# Nanobody mutations at a charged helical surface of a YdcH family protein

A binder to this site on a YdcH family protein from a Deltaproteobacteria bacterium faces a mixed chemical problem. Acidic and basic side chains lie close together on a helical surface, beside a small hydrophobic patch, so a charge that suits one neighbour may repel the next. The structures and outcomes here are all computed, not measured, with each effect judged by comparing predicted interfaces.

Target sequence: MQAITGSTDTSITQLRDEAHRLRAEHSELKQRLGDLNGRVYLSPAEELEKKNLQKMKLAKKDRIAFLESNYGL

Starting nanobody: QVQLQESGGGLVQAGGSLRLSCATSTHLRRLRAVAWFRQAPGKEREFVAVLRVSISSTDYANSVKNRFTISRDNAKNTVYLQMNSLKPEDTAVYYCAALRLFLDVREPSNYDNWGQGTQVTVSS

The two are predicted to dock like this:
Amino acid sequence: MQAITGSTDTSITQLRDEAHRLRAEHSELKQRLGDLNGRVYLSPAEELEKKNLQKMKLAKKDRIAFLESNYGL
Amino acid sequence: QVQLQESGGGLVQAGGSLRLSCATSTHLRRLRAVAWFRQAPGKEREFVAVLRVSISSTDYANSVKNRFTISRDNAKNTVYLQMNSLKPEDTAVYYCAALRLFLDVREPSNYDNWGQGTQVTVSS
């Protein structure tokens, strides 16, 4: 389904806002992970942070792909 | 721990402009996000604007889009909120807050570091 009819215009606006936020967050995670990957070594807390950020980045990438594929967003 | 100090609040007539400042005790690039929230009497604290520092991305509550602009001065470790076309419903205490974790930037309960607030009053 490429578009939603006029009675759901508020819904597509909410999805568009979500897509915008997800792309910003994905970019943030990519930059933070790049910073962590550039360090010589990481503390155990930083290793856990890196693992958690990788999972978050993947989840956001998957949601972005879903929104692009189903709504053109 | 990050210390935040707001300034620039005051009384202004509807249609007027005001610029708030939020001075931080650390370099802005050590923060993930700096946001403005506001609280009117009898209401919960609500999201106004956010700067995602690392990517220089900004976002706004729908009620303030195209009227408010968030910006920064890295040399002064300061974030600004330029408020134009002010309306009586913008009357509130305005707070700046800082977030270092990857949590929802629009949710006030996620922010650990808050300023003391500055009163903005818009008269009709």

Numbering is sequential along each chain and follows no antibody scheme. Each mutant is made from, and compared with, the best nanobody so far, called the incumbent.

## 1. R32Y and S54Y

Binder R32, in CDR1, forms a salt bridge with target E28, while S54, in CDR2, hydrogen-bonds to target Q31. Changing both to tyrosine is predicted to weaken binding greatly. The mutant cannot be placed reliably; lost charge pairing or added bulk could be responsible.

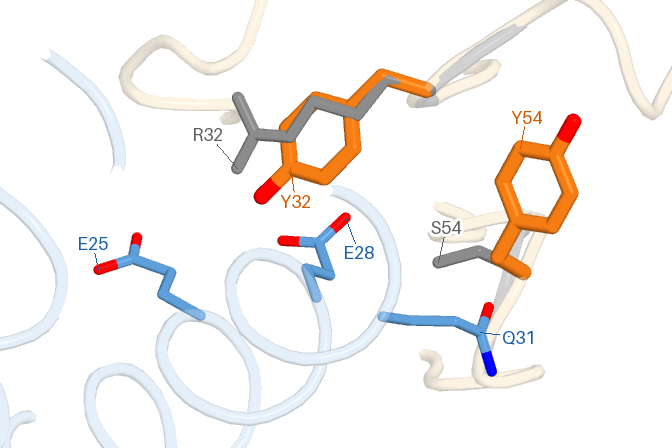
R32Y and S54Y overlaid on the incumbent's pose, with old side chains gray, new ones orange, and target E25, E28 and Q31 blue. Each close-up shows one of several predicted models, with close polar atoms joined by dashes; the description keeps to bonds found in a majority of the models.

## 2. R32T and I55G

Threonine replaces the arginine paired with target E28, and glycine replaces CDR2's I55, which rests against target A24, S27 and E28. The modelled interaction gets much weaker, with no dependable binding geometry. Losing either the salt bridge or the nonpolar packing might suffice.

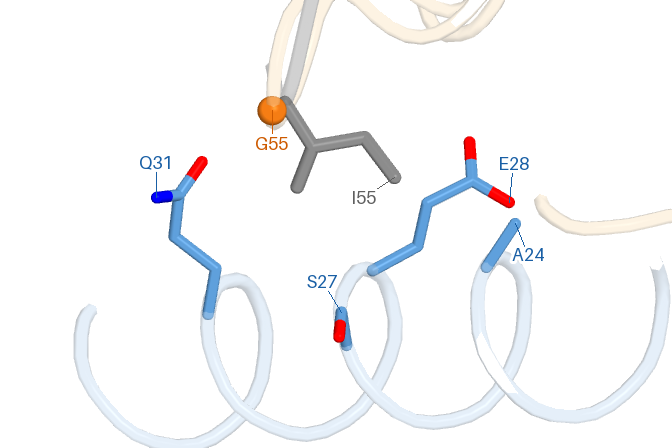
I55G overlaid on the incumbent's pose, with target A24, S27, E28 and Q31.

## 3. R32N and S54R

Asparagine replaces binder R32 at target E28, and arginine replaces S54 at target Q31. By the model, this mutant is far less likely to bind. Its placement is uncertain, suggesting that an arginine at 54 cannot simply stand in for the one at 32.

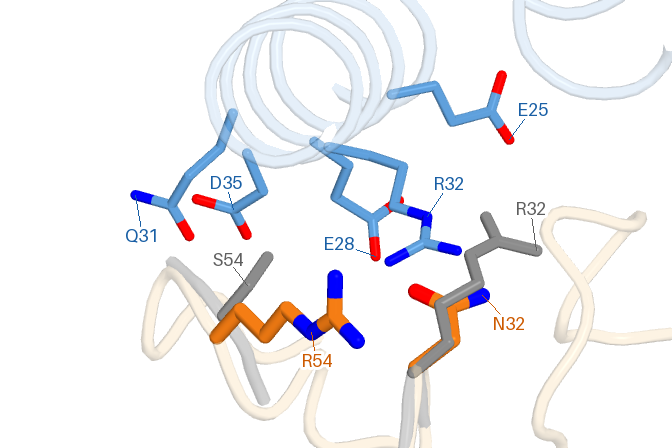
R32N and S54R overlaid on the incumbent's pose, near target E25, E28 and Q31.

## 4. D59Y

Binder D59, in CDR2, only grazes target H20 and R21. Tyrosine here is predicted to destabilize the complex severely. No clear arrangement emerges, but a small acid plausibly suits these neighbours better than a large neutral ring.

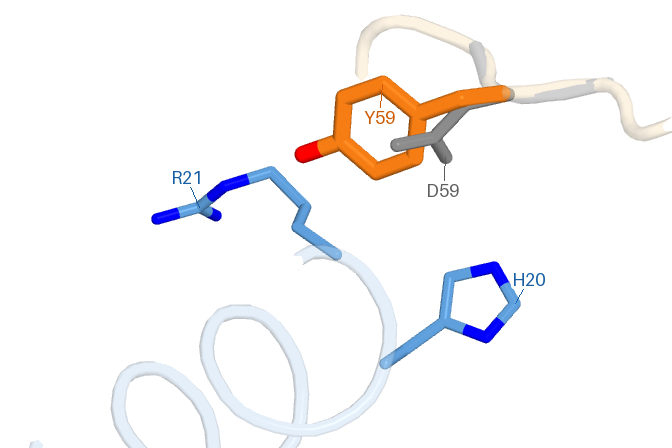
D59Y overlaid on the incumbent's pose, with target H20 and R21.

## 5. S57D and S109E

Two binder serines become acidic: S57 in CDR2, which brushes target A24, and S109 in CDR3, which has no consistent partner. The pair is predicted to strengthen binding, and this mutant becomes the incumbent. D57 hydrogen-bonds to target H20 and presses against A24, while E109 remains unengaged. The new hydrogen bond is a plausible cause, although this mutant cannot separate the two mutations.

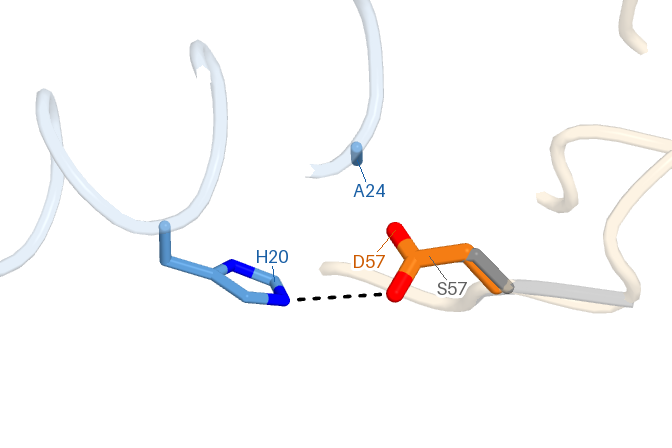
S57D beside target H20 and A24.

## 6. R52T and S54G

Threonine replaces CDR2's R52, which lies against target A24 and forms salt bridges with E25 and E28. Glycine replaces S54, now only skimming target E28 and Q31. Predicted binding weakens sharply, and the nanobody has no settled position. The lost salt bridges are a likely cause, though glycine may also loosen the loop.

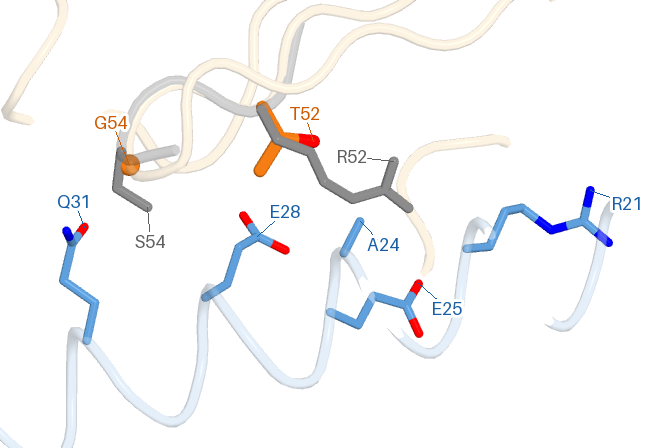
R52T and S54G overlaid on the incumbent's pose, near target A24, E25, E28 and Q31.

## 7. D59Y and F102Q

Binder D59, now resting against target H20, becomes tyrosine. Glutamine replaces CDR3's F102, which nestles among target E28, L29, R32, L53 and M56. The modelled complex is strongly destabilized and yields no trustworthy contacts. A polar amide probably suits the hydrophobic patch poorly, but D59Y was already damaging alone.

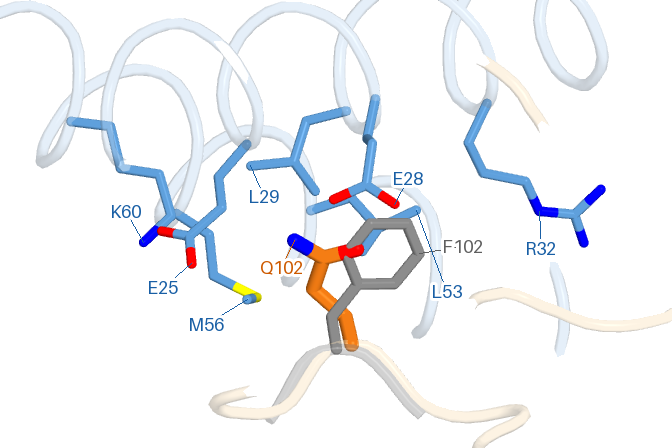
F102Q overlaid on the incumbent's pose, near target E28, L29, R32, L53 and M56.

## 8. R52K and D57E

Both mutations preserve charge, at binder R52 facing target A24, E25 and E28, and at binder D57 facing target H20 and A24. The model finds binding much less likely and cannot position the mutant with confidence. Geometry apparently matters at one or both sites: lysine lacks arginine's flat guanidinium group, and glutamate reaches farther than aspartate.

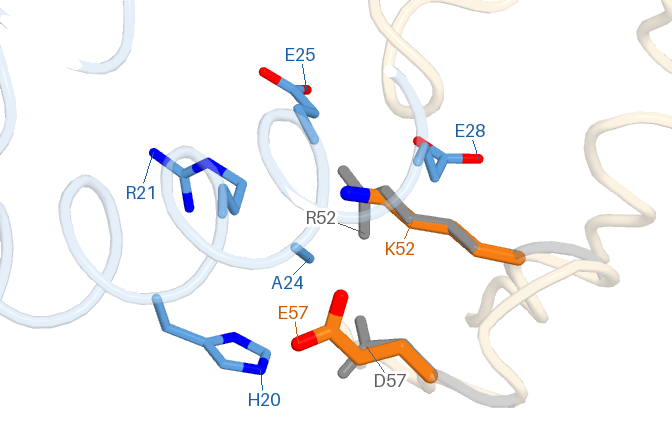
R52K and D57E overlaid on the incumbent's pose, near target H20, A24, E25 and E28.

## 9. D59T

Threonine replaces the binder aspartate lying against target H20. The modelled interaction gets weaker. T59 keeps only a glancing contact with that histidine. Tyrosine and threonine differ greatly in size but both remove the negative charge, which suggests that the carboxylate is useful near target H20 and R21.

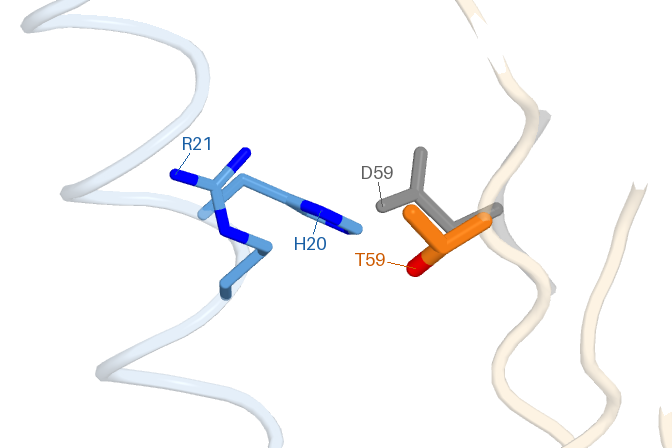
D59T beside target H20 and R21.

## 10. R32Y and S54K

Tyrosine replaces binder R32, the partner of target E28, and lysine replaces S54 at the fringe of target E28 and Q31. A large loss of binding is predicted, with no reliable pose. As in mutant 3, a positive charge at 54 seems unable to compensate, and could itself be harmful.

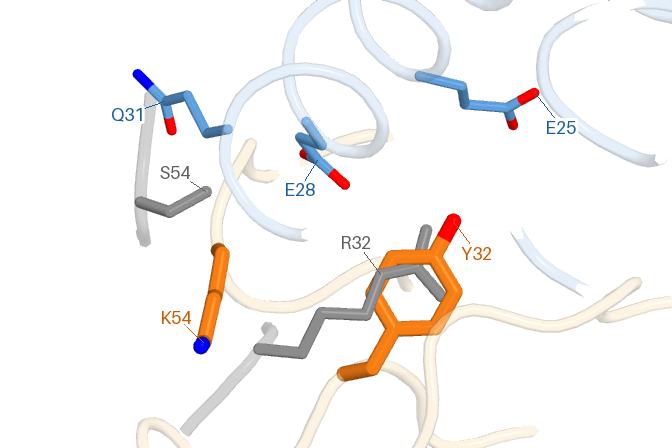
R32Y and S54K with target E25, E28 and Q31.

## 11. I55H and R106D

Histidine replaces binder I55 over target A24, S27 and E28. Aspartate replaces CDR3's R106, which touches the similarly charged target R21. Together they are predicted to destabilize the complex greatly, leaving its geometry unresolved. Any relief of repulsion may be outweighed by a poorly fitting histidine, or the aspartate may itself be unsuitable.

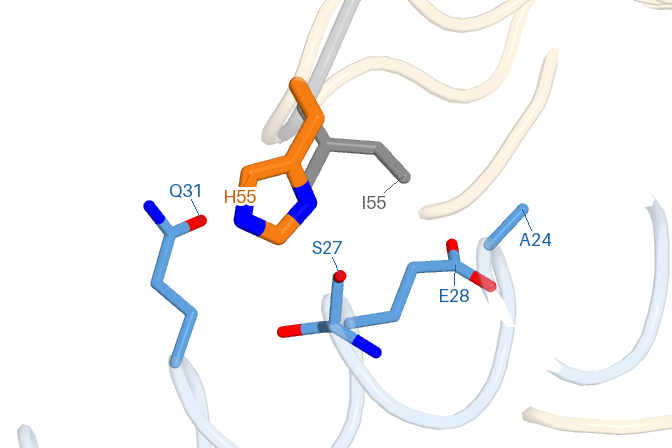
I55H overlaid on the incumbent's pose, with target A24, S27, E28 and Q31.

## 12. S54E and F102Y

Binder S54, marginally touching target E28 and Q31, becomes glutamate, and F102 gains a hydroxyl amid target E28, L29, R32, L53 and M56. This mutant is far less likely to bind, by the model, and has no convincing placement. The glutamate may repel target E28, and burying the hydroxyl may be costly.

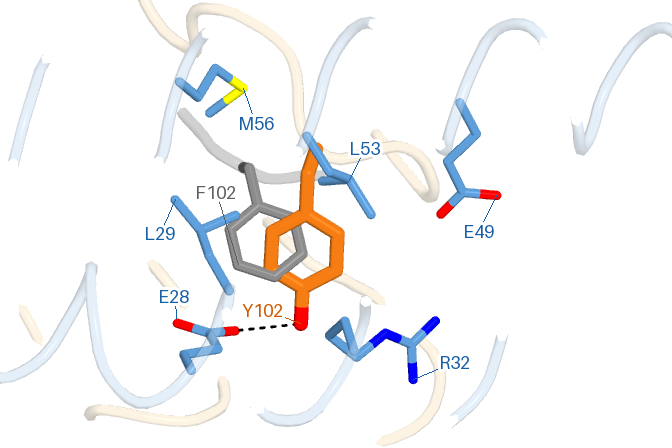
F102Y with target E28, L29, R32, E49, L53 and M56.

## 13. L101R and R106L

In CDR3, arginine replaces L101, which has no lasting target contact, and leucine replaces R106 beside target R21. The modelled interaction gets stronger, and both mutations are carried forward. L106 lies against target R21, while R101 finds no steady partner. Binder F102 gains contact with target E25 and loses L53. Leucine plausibly preserves packing while removing repulsion, although neither mutation is tested alone.

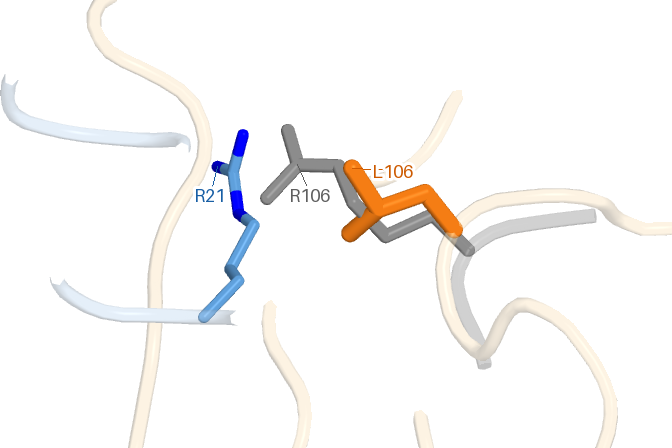
R106L beside target R21.

## 14. E109S

Binder E109, which makes no persistent target contact, reverts to serine. Predicted binding is essentially unchanged, and the incumbent keeps E109. S109 is equally unengaged, though F102 regains target L53. This indifference suggests that S57D supplied the gain in mutant 5.

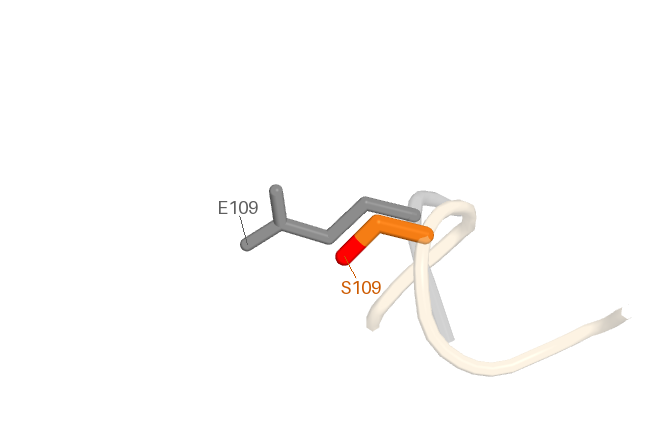
E109S, with no target residue near enough to draw.

## 15. R100N

Asparagine replaces R100, a CDR3 residue without a regular target partner. The mutation is predicted to stabilize the complex and joins the incumbent. N100 also lacks a partner, while F102 recovers target L53. That contact returned without benefit in mutant 14, so the contacts do not explain this gain.

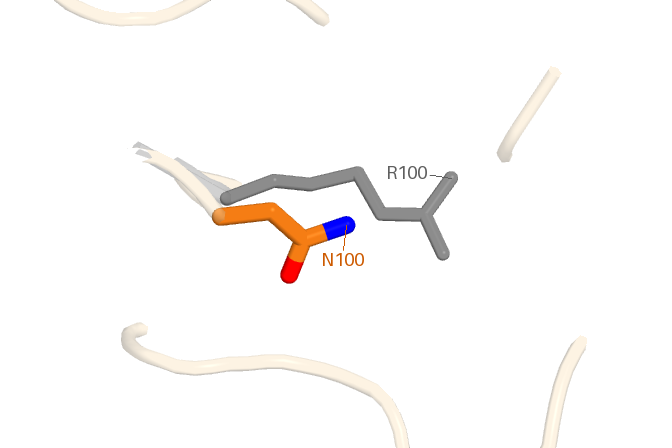
R100N, with no target residue near enough to draw.

## 16. I55L

Binder I55, now covering target A24, S27, E28 and Q31, becomes its isomer leucine. Binding is predicted to weaken greatly, so the incumbent stands. L55 keeps all those contacts except Q31, which hydrogen-bonds to binder S54. Binder D57 loses its hold on target H20 and A24, and binder D104 comes close to the similarly charged target E25. The altered branching probably shifts how the loops sit on the helix.

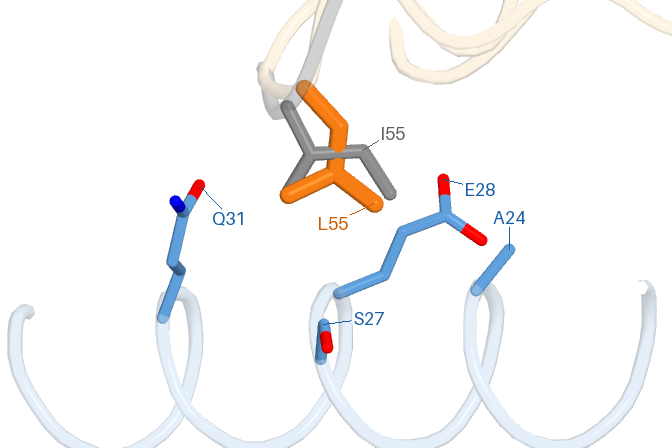
I55L with target A24, S27, E28 and Q31.

## The final design and what the target favors

Mutant 15 is the best overall, carrying S57D, R100N, L101R, R106L and S109E. By the model it is far more likely to bind than the starting nanobody, although confidence in its interface is only moderate.

Final sequence: QVQLQESGGGLVQAGGSLRLSCATSTHLRRLRAVAWFRQAPGKEREFVAVLRVSISDTDYANSVKNRFTISRDNAKNTVYLQMNSLKPEDTAVYYCAALNRFLDVLEPENYDNWGQGTQVTVSS

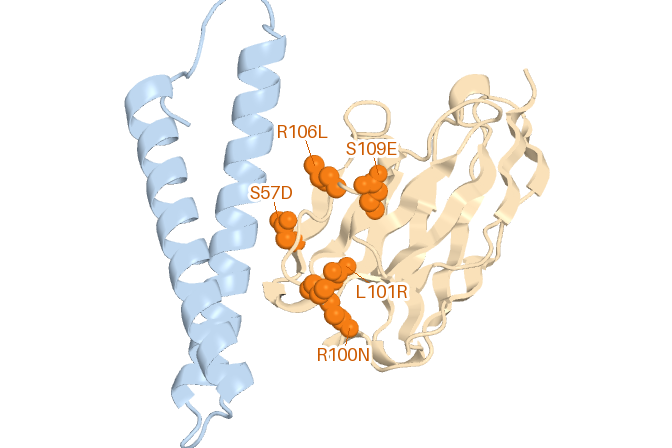
The final complex, with the target pale blue, the binder pale orange, and side chains that differ from the start as orange spheres.

The predictions favor matching charge locally along the helix. Binder arginines at 32 and 52 meet target E28, with R52 also reaching E25. Every mutant replacing either fares much worse, though each carries a second mutation. Farther along, short acids are preferred: binder D57 hydrogen-bonds to target H20, and D59 forms a salt bridge with target R21. Framework K65 pairs with target D17, but its contribution is untested.

Nonpolar side chains complete the modelled interface: isoleucine at 55 over target A24 and its neighbours, phenylalanine at 102 against target L29, L53 and M56, and leucine at 106 against target R21. Outside the direct contacts, asparagine is favored over arginine at 100, while 109 accepts serine or glutamate.

The predictions argue against removing the acid at 59 or reshaping I55, even to leucine. Less firmly, because the evidence comes from paired mutations, they discourage polar groups at 102, a positive charge facing target R21, and assuming that any side chain of the same charge will serve at 52 and 57.